# Designing an antibody Fv against a Bacteroidota Rieske domain-containing protein

Target, a Rieske domain-containing protein from Bacteroidota (residues written without a prefix): MEWIKIFESSSRAEEVLKENHPRLLMVREKRICIVKREGKIYAVQNSCTHSAGSLHLGTINFKGELVCPQHQYQFNLKTGRENSQRSADLECYPIRESDDGVFIGI

Starting Fv (heavy chain H: and light chain L:, each numbered sequentially): VH: EVQLVESGGGVVQPGRSLRLSCAASGFTFSNYAMHWVRQAPGKGPEWVAVILPKGGTTHSADSVKGRFTISRDNSFNTLYLQMNSLGPEDTAVYYCARDKHAKVDVILETSLEFWGQGTLVTVSS VL: QSVLTQPPSVSGAPGQRVTISCTGSSSNVGYGDFVHWYQQLPGRAPKLLIFDDSKRASGVPDRFSGSKSGTSASLAITGLQTEDEAYYYCQSVDVELPRLVFGGGTKVTVL

Co-folded model of the target and the binder:
Amino acid sequence: MEWIKIFESSSRAEEVLKENHPRLLMVREKRICIVKREGKIYAVQNSCTHSAGSLHLGTINFKGELVCPQHQYQFNLKTGRENSQRSADLECYPIRESDDGVFIGI
Amino acid sequence: EVQLVESGGGVVQPGRSLRLSCAASGFTFSNYAMHWVRQAPGKGPEWVAVILPKGGTTHSADSVKGRFTISRDNSFNTLYLQMNSLGPEDTAVYYCARDKHAKVDVILETSLEFWGQGTLVTVSS
Amino acid sequence: QSVLTQPPSVSGAPGQRVTISCTGSSSNVGYGDFVHWYQQLPGRAPKLLIFDDSKRASGVPDRFSGSKSGTSASLAITGLQTEDEAYYYCQSVDVELPRLVFGGGTKVTVL
């Protein structure tokens, strides 16, 4: 696992990431969907496992699940699991916040 | 004082190659992603490519992908752009620019804090 | 064609207020990404003026201000001065392309 710096500080991450607003991140040719929710940053694969839809164009529902924009499949941000298990789990990437920045494990 | 000085521009015929250089000083070069941006006469800027601080990861605009290669030498504080298969549409002033954010090793939302004065590339027969 | 749309020119007398629009799409400005602005004086390279929608770069007077709403951003210059005559470009990141995208530029003429 390689740790890659994605923000220079937690303060910069706060400026860029809005609560419950999915964003696209490009890391080493991987397209990753990043979501900030309740003070924690989550990272999952950006491709919906049902339709290959772009999850960064989706929404976060009232349960905190990532909703694919094409067919509204709903994924848990911690586990990547689709809530009815009709499609494969999303790959999840660990996030580490430290004094030296915010890092993603890939 | 941050300084970026581009060189290597000139007049070339279509299908030929050029290599641009950008000499950087006044900051820790290896801490910053570096960009090439070009500006055709009378037009707005067009982003060309970025190379991340470590130098192993690059991204480029579709219009130049496969023809242009961005590289860097962190030992000599120098950024490069190898331009192959040049056409008239590549005629522009080419700027070297420093990413605003230090030590970030991904493509993310950003702006370009310092720009060089540019080097002119003219592709004509 | 530039990804972001700006008017080709605006003009004003000294002391007046001018505004420059920058219109994008749902994949850039409308996605909620920051908009940045550059000033390019005649014969010079672009210089960062406003970043992160509304923050002024170092040394930029407070008569320059930026804002964003929906798919559009705006740069305002109040108290227009002769040295403000320049080209102004907006910039954002497009999440579909993906890359930095610029406007075509707006010439500000001081009458």
């Amino acid at each position: 696992m390689e740790w890659i710096k994605i923000f220079e500080s937690s303060s910069r991450a706060e400026e860029v990431l809005k609560e419950n607003h999915p964003r696209l991140l490009m890391v080493r040719e991987k397209r990753i969907c990043i979501v900030k929710r309740e003070g924690k940053i989550y990272a999952v694969q950006n491709s919906c496992t049902h339709s290959a839809g772009s999850l960064h164009l989706g929404t976060i529902n009232f349960k905190g699940e990532l909703v694919c924009p094409q067919h509204q499949y709903q994924f848990n941000l911690k586990t990547g699991r689709e809530n009815s298990q009709r499609s494969a789990d999303l790959e999840c990437y660990p996030i580490r916040e430290s004094d030296d920045g915010v890092f993603i494990g890939i | 004082e941050v300084q970026l000085v581009e060189s290597g521009g000139g007049v070339v015929q279509p299908g030929r190659s050029l290599r641009l250089s950008c000499a950087a000083s006044g900051f820790t070069f290896s801490n910053y992603a570096m960009h090439w941006v070009r500006q055709a006469p009378g037009k707005g800027p067009e982003w060309v490519a970025v190379i991340l601080p470590k130098g192993g990861t690059t991204h480029s605009a579709d219009s130049v992908k496969g023809r242009f290669t961005i590289s860097r030498d962190n030992s000599f504080n120098t950024l490069y752009l190898q331009m192959n298969s040049l056409g008239p549409e590549d005629t522009a002033v080419y700027y070297c620019a420093r990413d605003k954010h230090a030590k970030v090793d991904v493509i993310l939302e950003t702006s370009l804090e310092f720009w060089g004065q540019g080097t002119l590339v003219t592709v004509s027969s | 064609q530039s990804v972001l749309t700006q008017p080709p020119s605006v003009s004003g007398a000294p002391g007046q207020r001018v505004t420059i629009s920058c219109t994008g799409s749902s994949s850039n400005v409308g996605y909620g990404d920051f908009v940045h602005w550059y000033q390019q004086l005649p014969g010079r390279a672009p210089k960062l003026l406003i970043f992160d929608d509304s923050k002024r770069a170092s040394g930029v007077p407070d008569r320059f201000s930026g804002s964003k709403s929906g798919t559009s951003a705006s740069l305002a210059i109040t108290g227009l001065q002769t040295e403000d005559e320049a080209y102004y470009y907006c910039q954002s990141v497009d999440v579909e392309l993906p890359r930095l995208v610029f406007g075509g530029g707006t010439k500000v003429t001081v009458l």

Every structure and every effect on binding here is a computational prediction of the interface, not a measurement.

## Step 1: H:V106M

Q: How does H:V106M, in CDR-H3, rate as a modification to binding?

A: Beneficial, most likely, according to the prediction. The valine rests against the hydrophobic target residues I6, L25 and V27, whereas the longer methionine reaches M26 instead. Around it, H:L52 gains contact with V27, H:V104 with I4 and H:D105 with L25, while L:F34 loses touch with E15. The benefit may come from this wider repacking as much as from the methionine itself. The variant becomes the parent sequence.

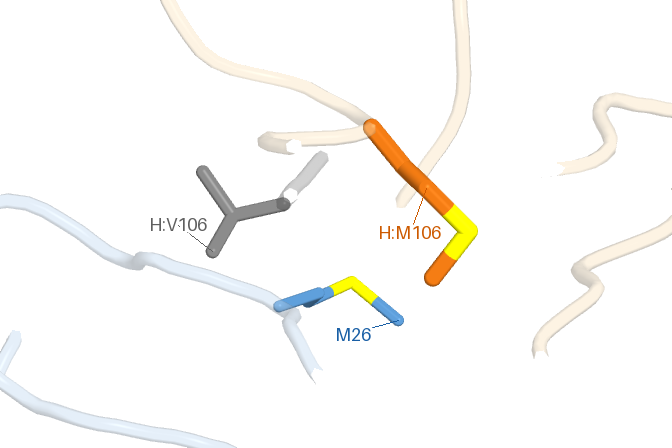
H:V106M near target M26, with the old binder laid onto the new pose; in the close-ups, old side chains are gray, new ones orange and target residues blue. These views use one predicted model apiece and draw its polar contacts as dashes; only those that persist from model to model count as bonds in the text.

## Step 2: L:K55L

Q: If L:K55L is made in CDR-L2, does binding to the target suffer?

A: Yes, binding is predicted to suffer badly. The lysine forms a salt bridge with E15 on a target helix, although it also lies near the like-charged R12. With leucine, the model cannot place the binder reliably. Leucine cannot pair with a carboxylate, so the attraction to E15 probably matters more than any repulsion from R12. The parent sequence stays.

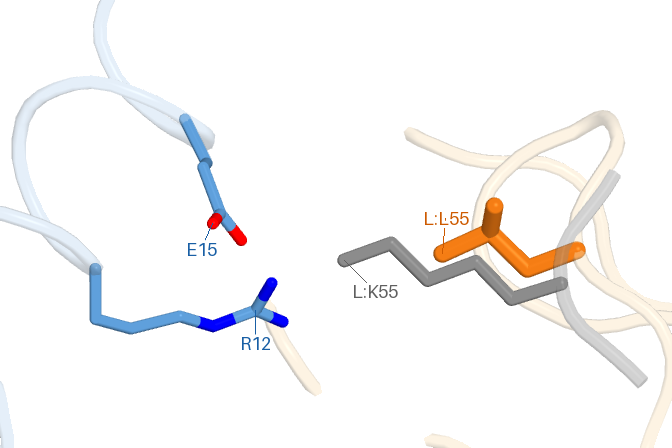
L:K55L with target R12 and E15.

## Step 3: H:G55D and H:M106V

Q: Before H:G55D and H:M106V go on an order sheet, do they hurt binding?

A: No, together they are predicted to help. In CDR-H2, the glycine only grazes target R28, whereas aspartate lies against it and forms a salt bridge. The restored valine in CDR-H3 leaves M26 and returns to I6, L25 and V27. The pose shifts: H:K54 gains a salt bridge with E2 and a hydrogen bond to the W3 backbone, and H:V104 trades I4 for E8. The contacts of H:L52 with V27 and H:H59 with M26 disappear.

This variant becomes the parent sequence. It differs from the start only by H:G55D, so that replacement accounts for the net gain, plausibly by supplying a partner for R28. Whether valine or methionine works better alongside it is untested.

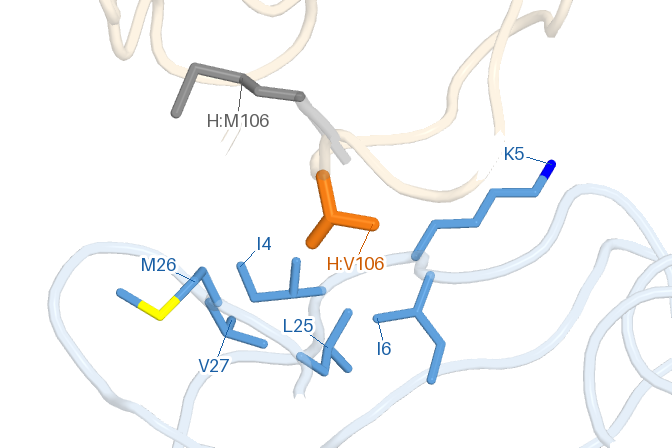
H:M106V with target I4, K5, I6, L25, M26 and V27, with the old binder laid onto the new pose.

## Step 4: H:K103N

Q: Is H:K103N, in CDR-H3, expected to enhance or reduce affinity?

A: It is expected to reduce it. The lysine only brushes target K5, and asparagine sits more closely against it, but elsewhere H:K54 loses its salt bridge with E2. That loss may contribute, though the contacts do not clearly explain the decline. The parent sequence is unchanged.

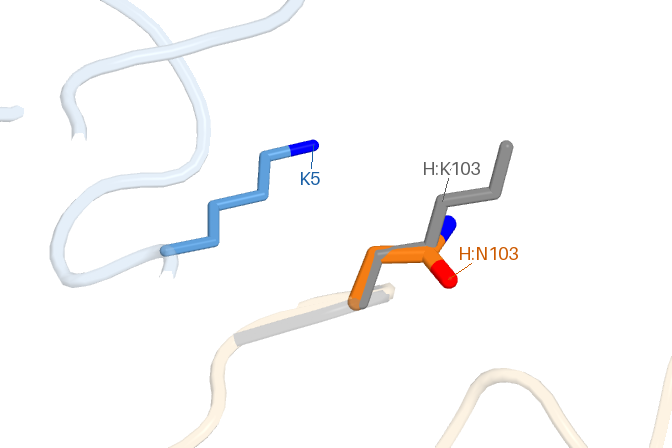
H:K103N beside target K5.

## Step 5: H:D105E, L:Y31G and L:P98N

Q: Do H:D105E, L:Y31G and L:P98N make the association less stable?

A: No, the modelled association becomes more stable. In CDR-H3, H:D105 makes a backbone-to-backbone hydrogen bond with K5 on a target strand. The longer glutamate keeps it, adds a hydrogen bond to the K5 backbone and lies along I4 and K5. In CDR-L1, glycine gives up the tyrosine's packing against H21, R23 and H56 and its hydrogen bonds with H21, P22 and H56, leaving only a faint touch on H21. In CDR-L3, asparagine contacts M26 as proline does.

Elsewhere, L:V95 gains L24, H:K54 loses its bonds to E2 and W3, and H:D55 stops packing against R28. A closer fit along the strand could explain the gain, but no single replacement can take the credit. All three enter the parent sequence.

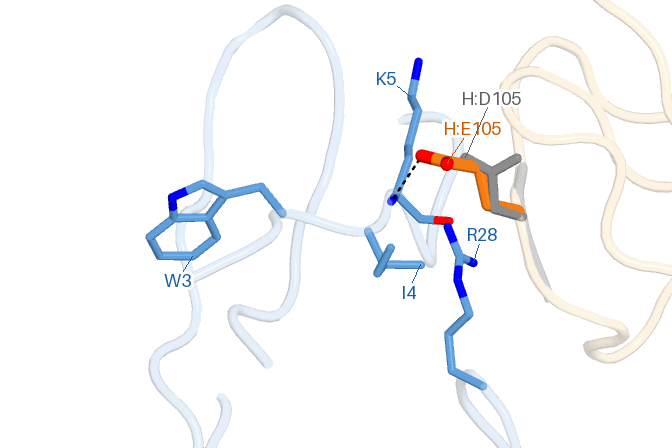
H:D105E with target W3, I4, K5 and R28.

## Step 6: L:E96R

Q: Does binding get worse or better with L:E96R, in CDR-L3?

A: Much worse, by the prediction. The glutamate forms a salt bridge with target R31 and a hydrogen bond with H56, while arginine finds no lasting partner. Reversing the charge probably turns attraction to R31 into repulsion. The H:D55 salt bridge with R28 and the added H:E105 bond to K5 also go, and new contacts with M26, R23 and H56 do not compensate. The replacement is dropped.

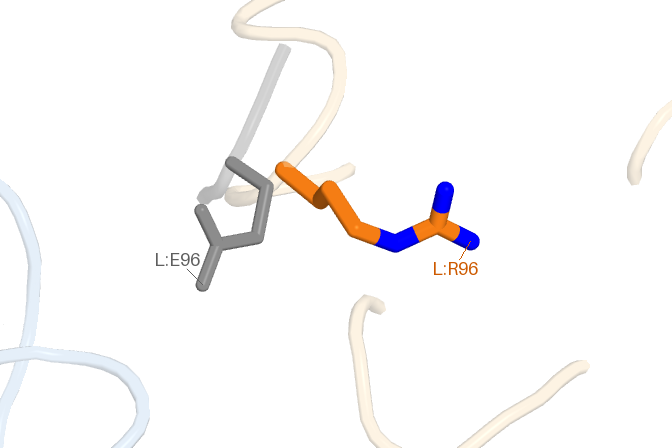
L:E96R, with the old binder laid onto the new pose and no target residue near enough to draw.

## Step 7: L:F34Y and L:D52A

Q: How do L:F34Y and L:D52A rate as a modification to binding?

A: Very harmful, the computation suggests. In the parent sequence, L:F34 of CDR-L1 leans on E15 and V16 of the target helix, and L:D52 of CDR-L2 forms a salt bridge with R12 despite the nearby E15. The variant yields no trustworthy binding arrangement. Alanine removes the partner for R12, and the tyrosine hydroxyl may fit poorly against the helix, but their effects cannot be separated. Neither is kept.

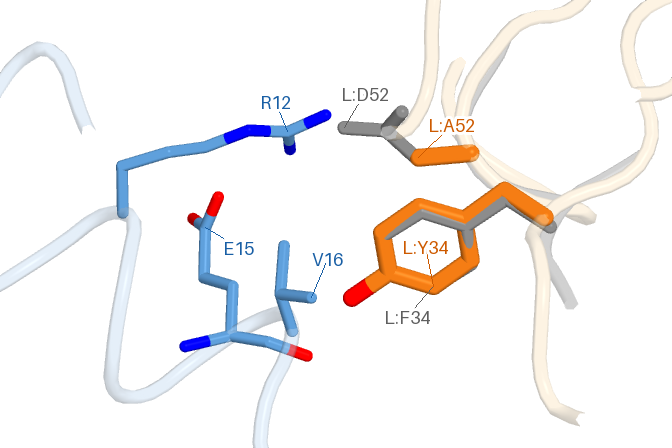
L:F34Y and L:D52A with target R12, E15 and V16, with the variant laid onto the earlier design's pose.

## Step 8: L:N98K

Q: If L:N98K is made in CDR-L3, does binding suffer?

A: Yes, predicted binding suffers severely. Lysine keeps the asparagine's contact with M26 and adds a salt bridge with E29. L:G31 also gains a backbone hydrogen bond to R23 and L:F34 reaches R12, while H:V106 loses V27 and H:E109 no longer rests against R23. These changes do not account for so large a drop, and they show that a new salt bridge is no guarantee of improvement. The parent sequence keeps asparagine.

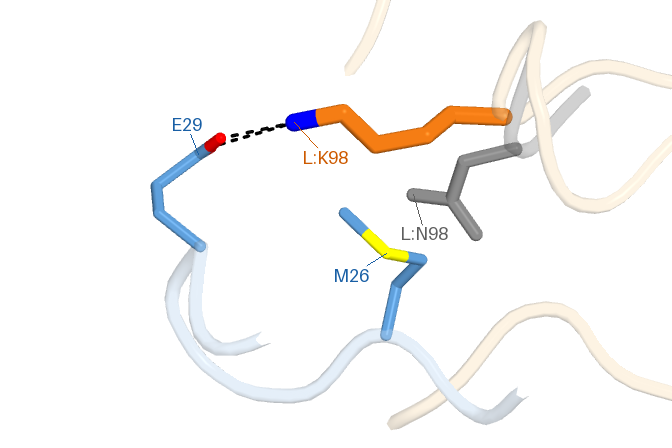
L:N98K with target M26 and E29.

## Step 9: L:D33H

Q: Before L:D33H goes on an order sheet, does it hurt binding?

A: No, it is predicted to be essentially neutral. In CDR-L1, the aspartate's salt bridge with R23 becomes a hydrogen bond from histidine. CDR-H3 adjusts too: H:H101 settles against E8, H:L108 takes over I6 from H:V104, and H:E109 loses its backbone bond to R12 and its packing against R23. A polar partner for R23 seems sufficient here, even without a negative charge. With no clear gain, the parent sequence stands.

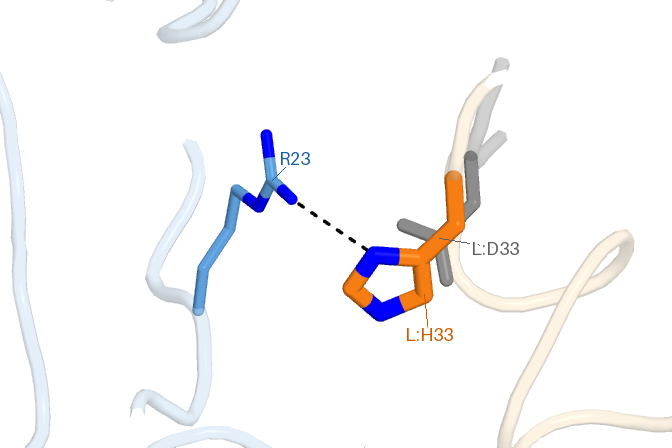
L:D33H beside target R23.

## Step 10: H:T57D, H:I107K and H:L108I

Q: Are H:T57D, H:I107K and H:L108I expected to enhance or reduce affinity?

A: They are expected to reduce it sharply. In CDR-H2, aspartate turns the threonine's glancing contact with R28 into a salt bridge. In CDR-H3, H:I107 lightly meets L25, but lysine holds no stable contact, while isoleucine at H:108 preserves the leucine's contacts with F7 and L25.

H:E109 gains a salt bridge with R12, yet the H:A102 backbone bond to E8, the H:V104 contact with I6 and the added H:E105 bond to K5 are lost. A charge beside the hydrophobic patch, or a branched residue that reshapes the loop, could be loosening the hold on the strand. The cause is not isolated, and none of the three is carried forward.

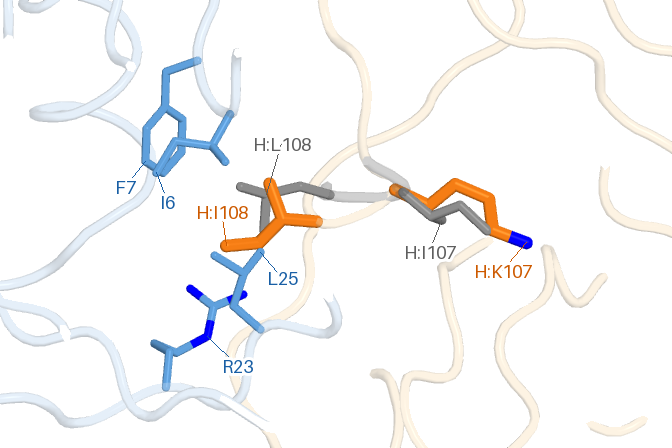
H:L108I and H:I107K with target I6, F7, R23 and L25.

## Step 11: H:L108G

Q: Does H:L108G, in CDR-H3, make the association less stable?

A: Yes, the computed association becomes less stable. Leucine covers F7 and L25, whereas glycine loses F7 and scarcely reaches L25. New contacts from H:H101 to E8 and L:F34 to R12, and a salt bridge from H:E105 to R28, do not make up for it. The likely costs are lost hydrophobic burial and a more flexible loop. Leucine stays in the parent sequence.

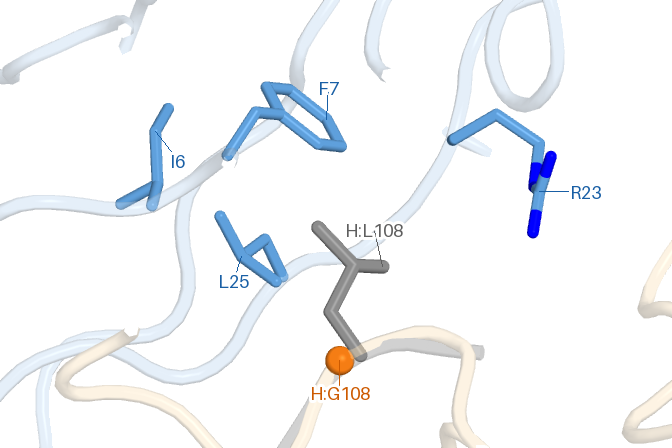
H:L108G with target I6, F7, R23 and L25.

## Step 12: H:K103N, L:F34P and L:E96Q

Q: Does binding get worse or better with H:K103N, L:F34P and L:E96Q?

A: Far worse, the prediction indicates, and no dependable complex emerges. In the parent sequence, H:K103 contacts K5, L:F34 covers E15 and V16, and L:E96 bonds with R31 and H56. Proline removes the aromatic ring and constrains CDR-L1, glutamine removes the charge that pairs with R31, and H:K103N is unfavorable alone in step 4. Any of these may contribute, and all are set aside.

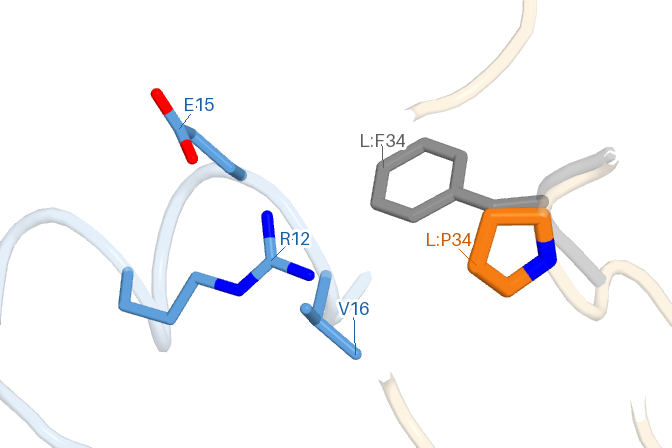
L:F34P with target R12, E15 and V16, with the variant laid onto the earlier design's pose.

## Step 13: H:H101N and H:E105Q

Q: How do H:H101N and H:E105Q, both in CDR-H3, rate as a modification to binding?

A: Most likely neutral, by the model's estimate. The histidine hydrogen bonds with E8 and R12 and rests against R12, while asparagine only skims them. Glutamine retains the glutamate's contact with I4 and its hydrogen bonds to K5, though not its packing against K5. H:D55 regains packing against R28, and H:E109 loses its packing against R23. Unless the two effects cancel, neither the H:H101 bonds nor the charge at H:105 seems essential. The parent sequence remains as it is.

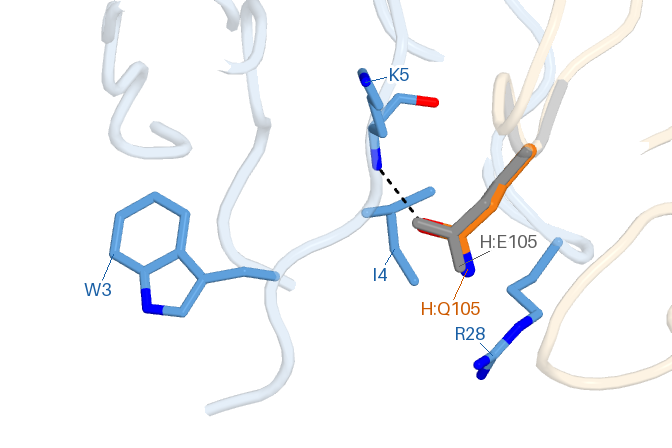
H:E105Q with target W3, I4, K5 and R28.

## Step 14: H:V104M, L:D33L and L:E96S

Q: If H:V104M, L:D33L and L:E96S are made, does binding suffer?

A: Yes, binding is predicted to suffer greatly, and the binder's position becomes uncertain. H:V104 of CDR-H3 fits against I6, F7 and E8, where methionine may be too long. Leucine at L:33 can offer R23 neither a salt bridge nor a hydrogen bond, and serine at L:96 gives up the charge facing R31. Losing partners for both arginines is a plausible cause, though the blame cannot be divided. The parent sequence is retained.

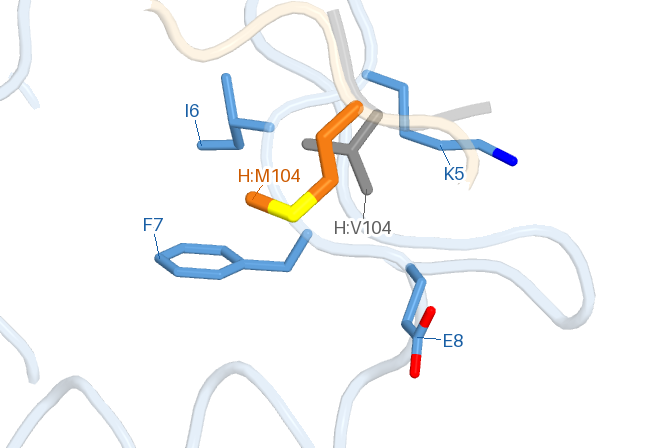
H:V104M with target K5, I6, F7 and E8.

## What this target wants from a binder

The best design is the one from step 5, which carries H:G55D, H:D105E, L:Y31G and L:P98N. Its modelled interface is confident, and its predicted binding is far better than that of the starting Fv.

Final sequence: VH: EVQLVESGGGVVQPGRSLRLSCAASGFTFSNYAMHWVRQAPGKGPEWVAVILPKDGTTHSADSVKGRFTISRDNSFNTLYLQMNSLGPEDTAVYYCARDKHAKVEVILETSLEFWGQGTLVTVSS VL: QSVLTQPPSVSGAPGQRVTISCTGSSSNVGGGDFVHWYQQLPGRAPKLLIFDDSKRASGVPDRFSGSKSGTSASLAITGLQTEDEAYYYCQSVDVELNRLVFGGGTKVTVL

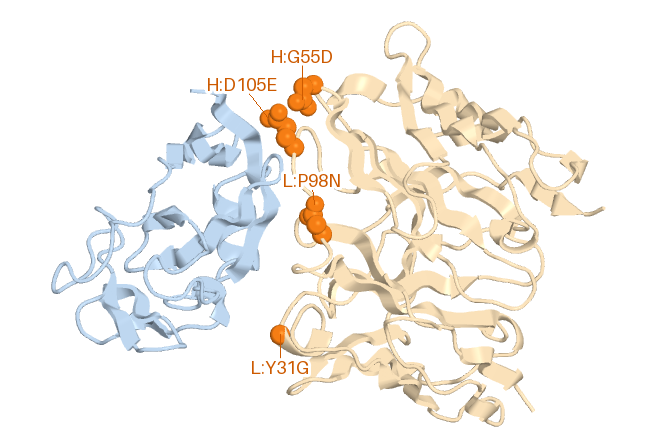
The whole final complex, with the target pale blue, the binder pale orange and side chains that differ from the start as orange spheres.

The predictions favor a CDR-H3 that follows the target from I4 to E8, with backbone hydrogen bonds from H:A102 to E8 and from H:E105 to K5. Glutamine also appears acceptable at H:105. Hydrophobic side chains at H:104, H:106 and H:108 cover the patch formed by I6, F7, L25 and V27, with valine, valine and leucine in the best design.

Around this core, the predictions favor complementary charges: H:D55 for R28, L:K55 for E15 and L:E96 for R31, each supported by a single-residue comparison. L:D52 pairs with R12 and L:F34 lies against E15 and V16, although these two are changed only in combinations. R23 is met by H:E109 and by L:33, where aspartate or histidine serves.

The predictions argue against removing the charge at L:55, reversing it at L:96, stripping the side chain from H:108, and placing asparagine at H:103 or lysine at L:98. They also discourage adding salt bridges at the expense of the existing CDR-H3 fit.